# Shaping a minibinder for a Bacillus cereus group protein

Our target was a group-specific protein from the Bacillus cereus group. The site we will look at consisted of two helical stretches and the loop between them, and against it sat a minibinder of 82 residues.

Target sequence: MLTQDQNITELKKQMNNIIQTLEKENQVKGKRMIDDIIKRYKSAVTILETKEHTSLSRVDFKIFGGVRAYLDCSSDYDNPVLGEMHKVEQSLQSILNESK

Starting binder: MSRIDEFTDEAIRILRSAEMTPEEKLARLRALAEEIAPGQPEAVRRLERLFRLMVETPSPDEVSVDQERENLREYLRRLLAQ

Folding the sequences together gives this model.
Amino acid sequence: MLTQDQNITELKKQMNNIIQTLEKENQVKGKRMIDDIIKRYKSAVTILETKEHTSLSRVDFKIFGGVRAYLDCSSDYDNPVLGEMHKVEQSLQSILNESK
Amino acid sequence: MSRIDEFTDEAIRILRSAEMTPEEKLARLRALAEEIAPGQPEAVRRLERLFRLMVETPSPDEVSVDQERENLREYLRRLLAQ
């Protein structure tokens, strides 16, 4: 069983992996919405690095809805990054529910 | 109306139903995936994965049905052209 600090460390790692994947992809696709999603993930990493974990709140994070935003701007529905983004959104929500 | 258009419209009707539970949606969408790609187990698996993701990330009201239809139709066209 991972501690909350270990959960947040793993979550940041997953977010950084998503950022790298989307940045590589968008060098080819050049979609503004994908750039926006990348910005949301970078903001989330910064919040996890700088804000006290007991004061985290859902409104601090803009990555919720990122899977839907990707689905709306692309028909590349087989992209594995979608599954990774979905897992990260679920993990973040779980951490937020436990943090109160 | 083409077969792809009919499949696309049916998938969207199921996904956006206010009357079905997520479990009911997944059951209907699994059956639809087998209708879309009969005898093509890899294509069915890709559709089931997509449909599960869509059920678990439901569209908020900001997203146009027309855009979702267009994207799903294009995906189905490419899937079935393989």
């Amino acid at each position: 069983m991972l501690t909350q600090d270990q959960n947040i460390t793993e979550l940041k790692k997953q977010m950084n992996n998503i950022i790298q994947t989307l940045e590589k992809e968008n060098q080819v696709k050049g979609k503004r919405m994908i750039d926006d999603i990348i910005k949301r993930y970078k903001s989330a990493v910064t919040i996890l690095e700088t804000k006290e974990h007991t004061s985290l709140s859902r409104v601090d994070f803009k990555i919720f809805g990122g899977v839907r935003a990707y689905l709306d701007c692309s028909s590349d529905y087989d992209n594995p990054v979608l599954g990774e983004m979905h897992k990260v959104e679920q993990s973040l929500q779980s951490i937020l529910n436990e943090s109160k | 109306m083409s077969r792809i258009d009919e499949f696309t419209d049916e998938a969207i009707r199921i996904l956006r139903s206010a009357e079905m539970t997520p479990e009911e949606k997944l059951a209907r969408l699994r059956a639809l995936a087998e209708e879309i790609a009969p005898g093509q187990p890899e294509a069915v698996r890709r559709l089931e994965r997509l449909f599960r993701l869509m059920v678990e990330t439901p569209s908020p009201d900001e997203v146009s049905v027309d855009q979702e239809r267009e994207n799903l139709r294009e995906y189905l066209r490419r899937l079935l052209a393989q």

The target's helices offered Val67, Arg68, Leu71, Asp72, Cys73, Leu82 and His86, while its loop ran through Ser74, Ser75, Asp76, Tyr77 and Asp78. Each step began from the best binder so far, which I will call the working design. Every structure and effect on binding was computed, and none was tested experimentally.

## 1. Position 46

We begin in the binder's third helix, with arginine 46 to phenylalanine. The arginine formed a salt bridge with target Asp78. Note that this change was expected to weaken the complex greatly. No reliable binding pose emerged, plausibly because a neutral ring could not replace the charge pairing.

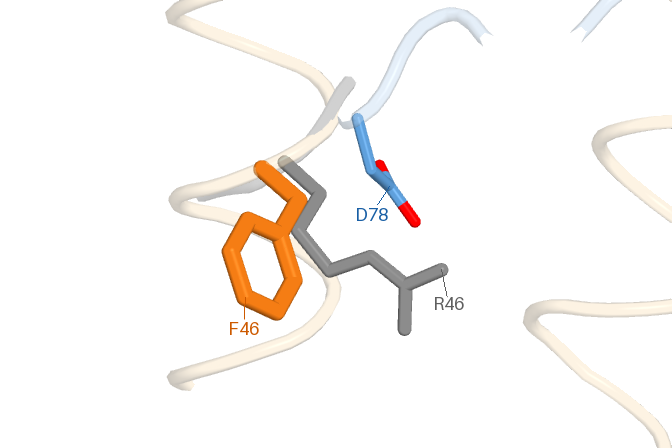
Arginine 46 to phenylalanine near target Asp78, with the old side chain gray, the new one orange and target residues blue. These views use one predicted model apiece and draw its polar contacts as dashes; only those that persist from model to model count as bonds in the text.

## 2. Position 61

Next came aspartate 61 to tyrosine, at a loop position with no lasting target contact. Probably, by the prediction, this left the binder holding on far less tightly. It could not be placed with confidence, and the original contacts did not explain why.

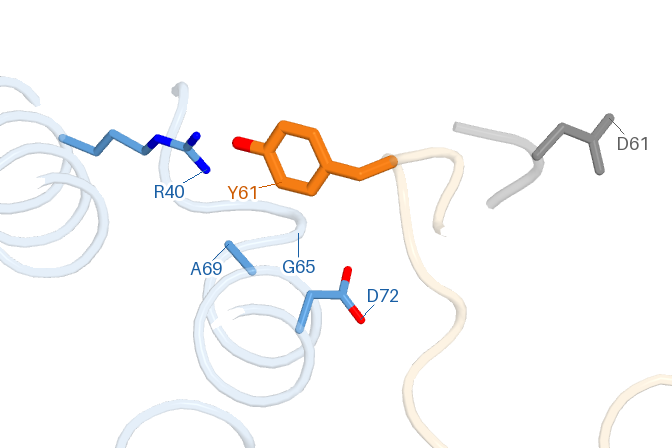
Aspartate 61 to tyrosine, overlaid on the earlier pose, with target Arg40, Gly65, Ala69 and Asp72.

## 3. Positions 56 and 58

This step paired glutamate 56 to serine with proline 58 to glutamate. The original glutamate hydrogen-bonded to target His86, and the proline grazed target Arg68. Together, the changes made predicted binding weaker. The pose became uncertain: perhaps serine could not reach the histidine, or the loop loosened without proline.

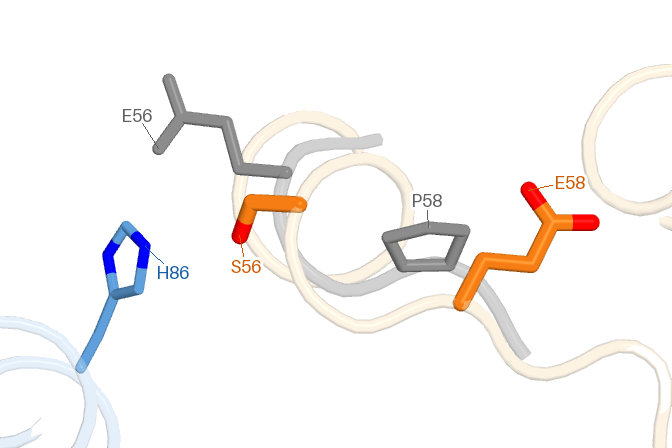
Glutamate 56 to serine and proline 58 to glutamate, with target His86.

## 4. Position 53

Now consider leucine 53 to alanine. In the third helix, this leucine rested against target Val67, Leu82 and His86. Modeling suggested that the binder lost much of its affinity. No convincing complex formed, presumably because a methyl group could not cover that largely nonpolar patch.

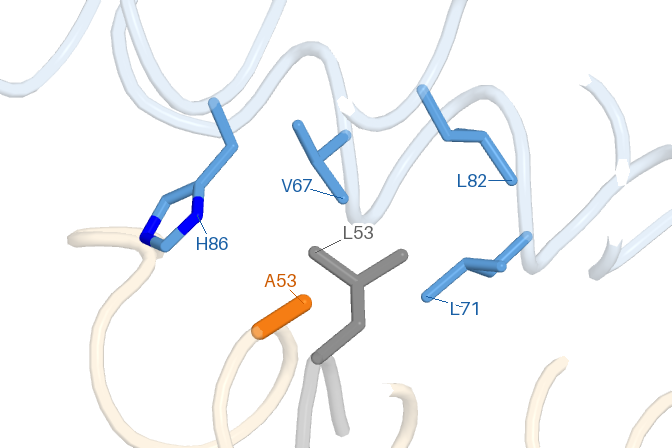
Leucine 53 to alanine, with target Val67, Leu71, Leu82 and His86.

## 5. Position 50

One helical turn away came leucine 50 to tyrosine, where the leucine touched target Tyr77. This rendered the binder far less potent in predicted binding. Its placement was unresolved, and I would infer that the ring needed more room than was available.

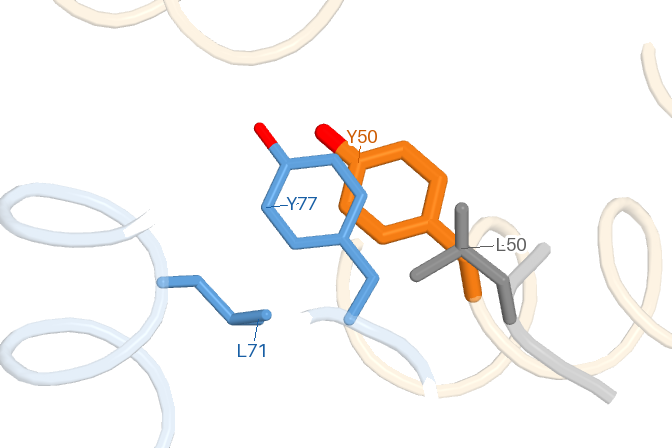
Leucine 50 to tyrosine, with target Leu71 and Tyr77.

## 6. Positions 50 and 72

Leucine 50 to glutamate came with leucine 72 to isoleucine, in the fourth helix. Both leucines leaned on target Tyr77. The pair was expected to weaken the complex severely. There was no trustworthy pose; burying a charge may have been costly, though isoleucine's branching could also have contributed.

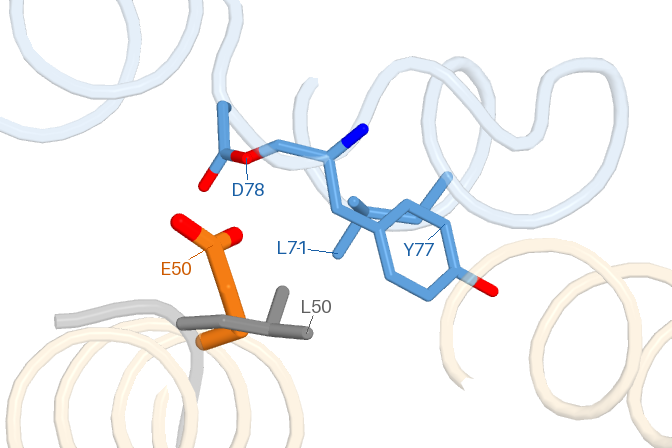
Leucine 50 to glutamate, with target Leu71, Tyr77 and Asp78.

## 7. Position 75

Then came tyrosine 75 to leucine. This fourth-helix tyrosine lay against target Tyr77 and Asp78, hydrogen-bonding to the latter. The change probably left the modeled binder far less tightly bound. No dependable pose remained, suggesting that the ring, its hydroxyl or both mattered.

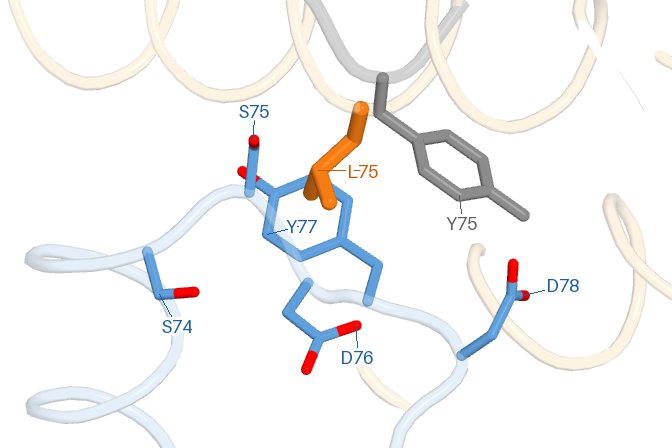
Tyrosine 75 to leucine, overlaid on the earlier pose, with target Ser74 through Asp78.

## 8. Positions 50 and 72

Still on the starting sequence, this step combined leucine 50 to alanine with leucine 72 to methionine, again replacing the leucines against target Tyr77. The changes made predicted binding stronger, and both entered the working design.

Both new residues touched target Tyr77, and the methionine added a hydrogen bond to it involving the backbone. Binder Arg46 gained packing against target Asp78, and binder Asn71 against target Ser74, while binder Glu68 lost its salt bridge to target Arg68. A small residue beside a flexible one may have seated the tyrosine better, but neither change can take the credit alone.

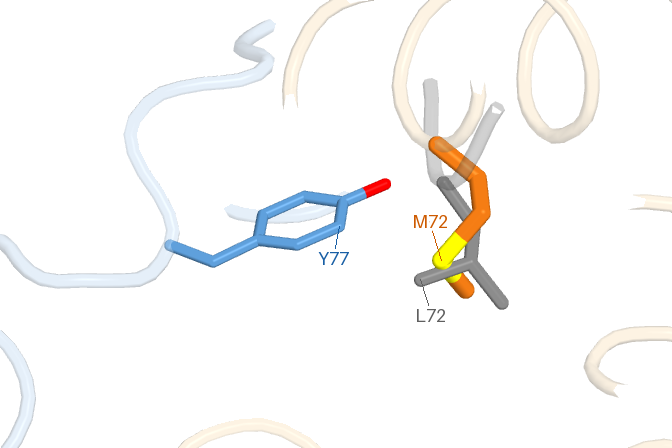
Leucine 72 to methionine, with target Tyr77.

## 9. Positions 71 and 78

In the fourth helix, asparagine 71 to phenylalanine accompanied arginine 78 to glutamate. The asparagine hydrogen-bonded to the backbone of target Asp72 and touched target Ser74, Ser75 and Tyr77; the arginine hydrogen-bonded to target Ser75. Modeling suggested that the binder lost affinity.

The phenylalanine lay along target Asp72 through Ser75 without the backbone bond, and the glutamate found no stable partner. The new packing apparently did not repay the lost hydrogen bonds.

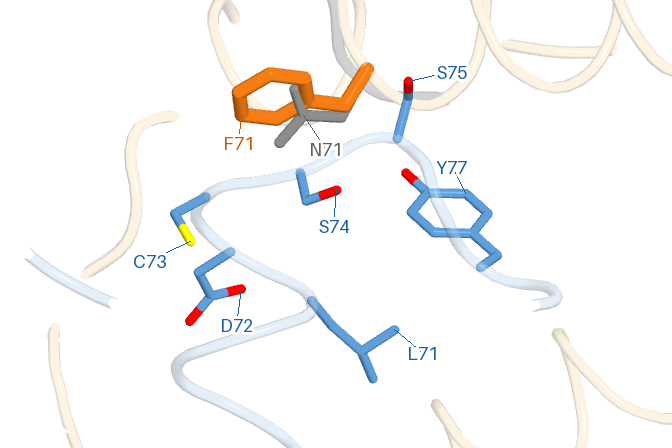
Asparagine 71 to phenylalanine, with target Leu71 through Ser75 and Tyr77.

## 10. Position 72

Take methionine 72 to phenylalanine. The methionine had both packing and a backbone hydrogen bond with target Tyr77. The change rendered the binder much less potent in computed binding. The ring still touched that tyrosine, but the bond vanished and binder Asn71 lost contact with target Ser75. A rigid ring likely fitted less well than a flexible chain.

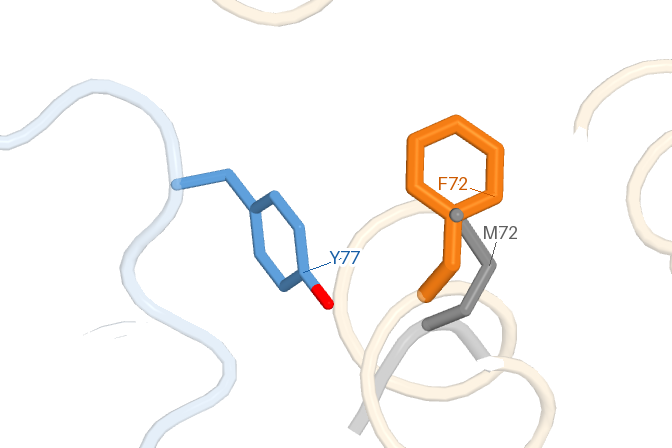
Methionine 72 to phenylalanine, with target Tyr77.

## 11. Positions 57 and 71

Threonine 57 to glutamate came with asparagine 71 to aspartate. The loop threonine touched target Val67 and shared a backbone hydrogen bond with target Arg68, while the asparagine bonded to target Asp72's backbone. Note that these changes were expected to weaken the complex substantially.

Both bonds disappeared. The glutamate hydrogen-bonded to target His86 but approached target Glu89, inviting repulsion. The aspartate still touched target Ser74 and Ser75, but its side chain lacked a hydrogen-bond donor. Either could have been responsible.

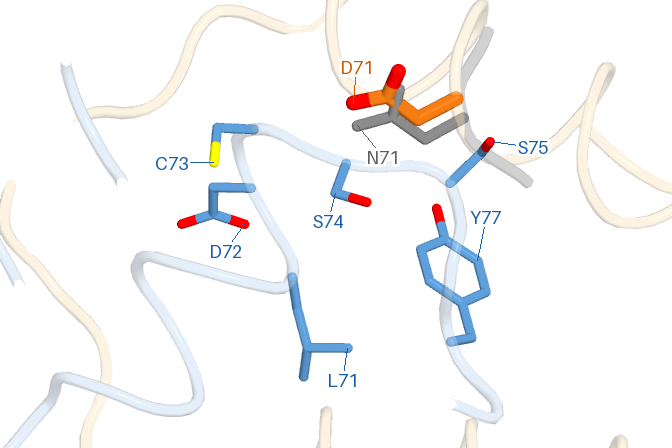
Asparagine 71 to aspartate, with target Leu71 through Ser75 and Tyr77.

## 12. Position 67

Next was glutamine 67 to lysine, where the glutamine only brushed target Asp72. Probably, according to the model, the binder held on about as tightly, and the change was not kept. The lysine also made only glancing contact, seemingly too peripheral to benefit from the opposite charge.

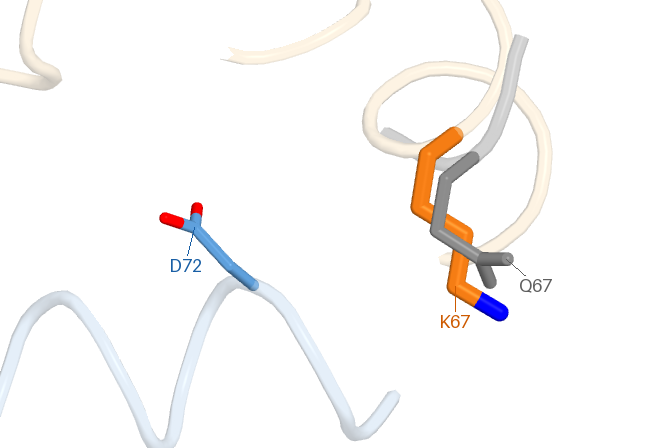
Glutamine 67 to lysine, with target Asp72.

## 13. Position 54

Back in the third helix came methionine 54 to serine. The methionine rested on target Leu71 and Tyr77. This change made predicted binding much weaker. Serine reached neither residue and merely skimmed target Arg68, so lost hydrophobic packing was the likely cause.

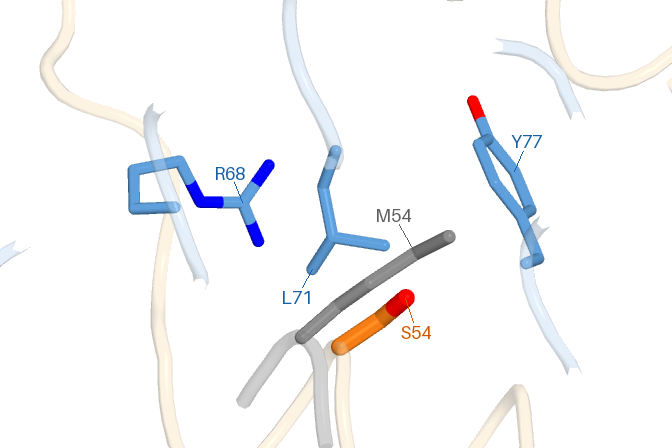
Methionine 54 to serine, with target Arg68, Leu71 and Tyr77.

## 14. Position 54

Methionine 54 to phenylalanine replaced that same neighbor of target Leu71 and Tyr77. Modeling suggested that the binder gained affinity, and this became the working design. The ring preserved both contacts and also reached target Arg68, presumably filling the space more completely with its broad nonpolar face.

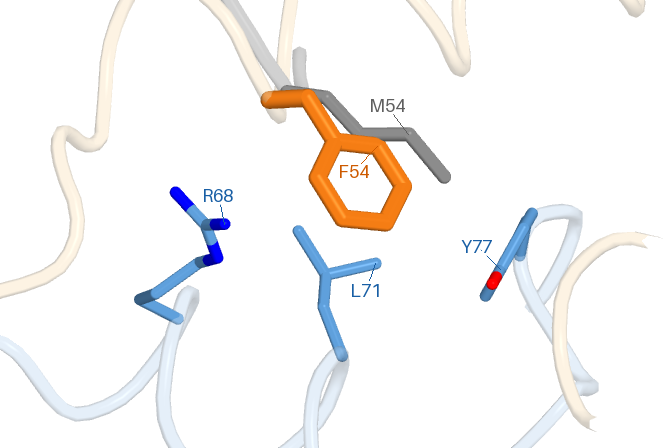
Methionine 54 to phenylalanine, with target Arg68, Leu71 and Tyr77.

## 15. Position 71

Now take asparagine 71 to serine. The asparagine still bonded to target Asp72's backbone and touched target Ser74, Ser75 and Tyr77. The change rendered the binder less potent in predicted binding. Serine retained the bond and the tyrosine contact but missed the target's serines, suggesting that reach mattered alongside hydrogen bonding.

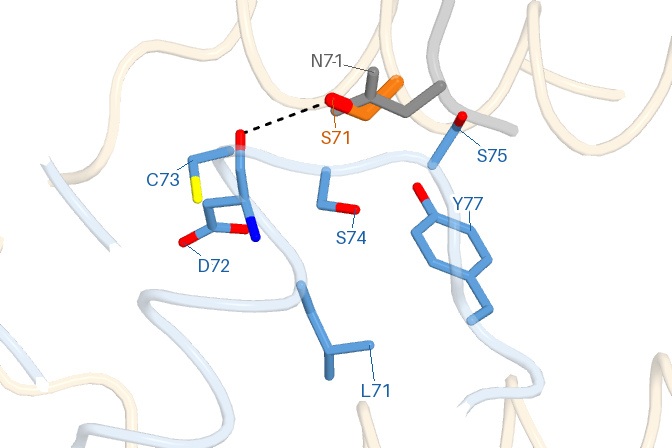
Asparagine 71 to serine, with target Leu71 through Ser75 and Tyr77.

## 16. Positions 50 and 54

Alanine 50 to isoleucine was paired with phenylalanine 54 to tyrosine. Both old residues touched target Tyr77, and the phenylalanine also met target Arg68 and Leu71. The pair was expected to weaken the complex sharply.

The isoleucine reached target Leu71, and the new tyrosine added hydrogen bonds with target Arg68 and Tyr77. Elsewhere, however, binder Glu56 lost its bond to target His86, and binder Arg46 and Leu53 lost packing against target Asp78 and Leu82, respectively. The combined bulk may have levered those neighbors away.

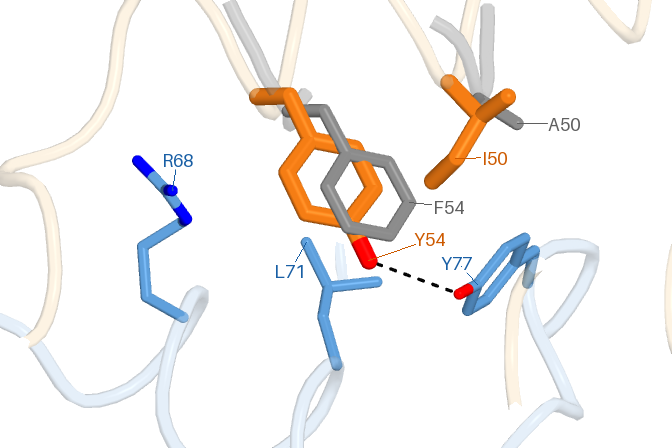
Alanine 50 to isoleucine and phenylalanine 54 to tyrosine, with target Arg68, Leu71 and Tyr77.

## 17. Positions 68 and 78

Glutamate 68 to glutamine accompanied arginine 78 to glutamate. The original glutamate grazed target Arg68 and Tyr77, and the arginine hydrogen-bonded to target Ser75. The modeled binder probably held on about as tightly, and neither change was kept.

The glutamine stayed marginal, the bonds to target Ser75 disappeared, and binder Arg46 lost packing against target Asp78. Unless glutamine compensated, those contacts mattered little, which would point to the asparagine replacement as the trouble in step 9.

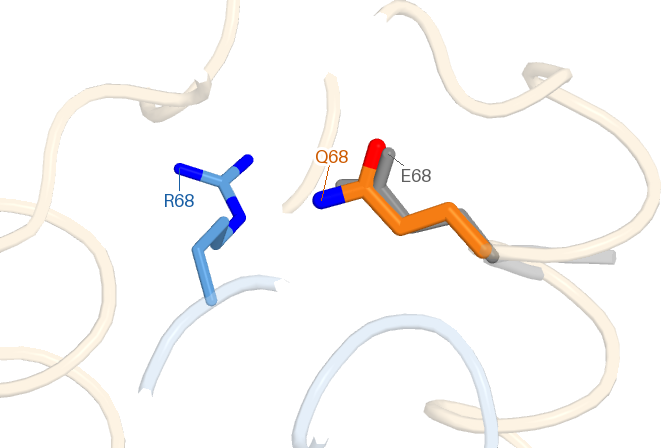
Glutamate 68 to glutamine, with target Arg68.

## What this target wanted

The best design came from step 14, carrying leucine 50 to alanine, methionine 54 to phenylalanine and leucine 72 to methionine. It was predicted to bind far better than the starting binder, with a confidently modeled interface.

Final binder: MSRIDEFTDEAIRILRSAEMTPEEKLARLRALAEEIAPGQPEAVRRLERAFRLFVETPSPDEVSVDQERENMREYLRRLLAQ

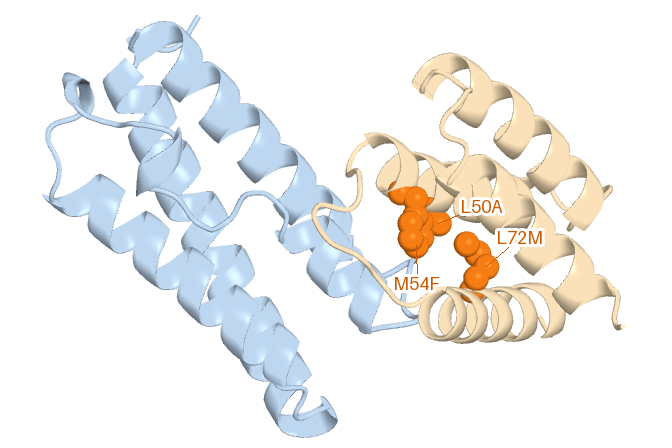
The final complex, with the target pale blue, the binder pale orange and side chains differing from the start as orange spheres.

So what should you take away? The predictions favored a fitted nonpolar surround for target Tyr77: a small side chain at binder position 50 paired with flexible methionine at 72, and phenylalanine at 54. They also favored binder Arg46 and Tyr75 as charged and hydrogen-bonding partners for target Asp78, binder Leu53 against target Leu82 and His86, and binder Asn71 for both its backbone bond and its reach along the target's loop.

Binder Asp61 seemed worth keeping for unclear reasons, as did Glu56, Thr57 and Pro58, although these three were changed only in combinations. Binder positions 67, 68 and 78 looked more forgiving. The predictions argued against crowding target Tyr77, shrinking the binder's hydrophobic residues at 53 and 54, and, more tentatively, putting negative charge at binder positions 50, 57 or 71.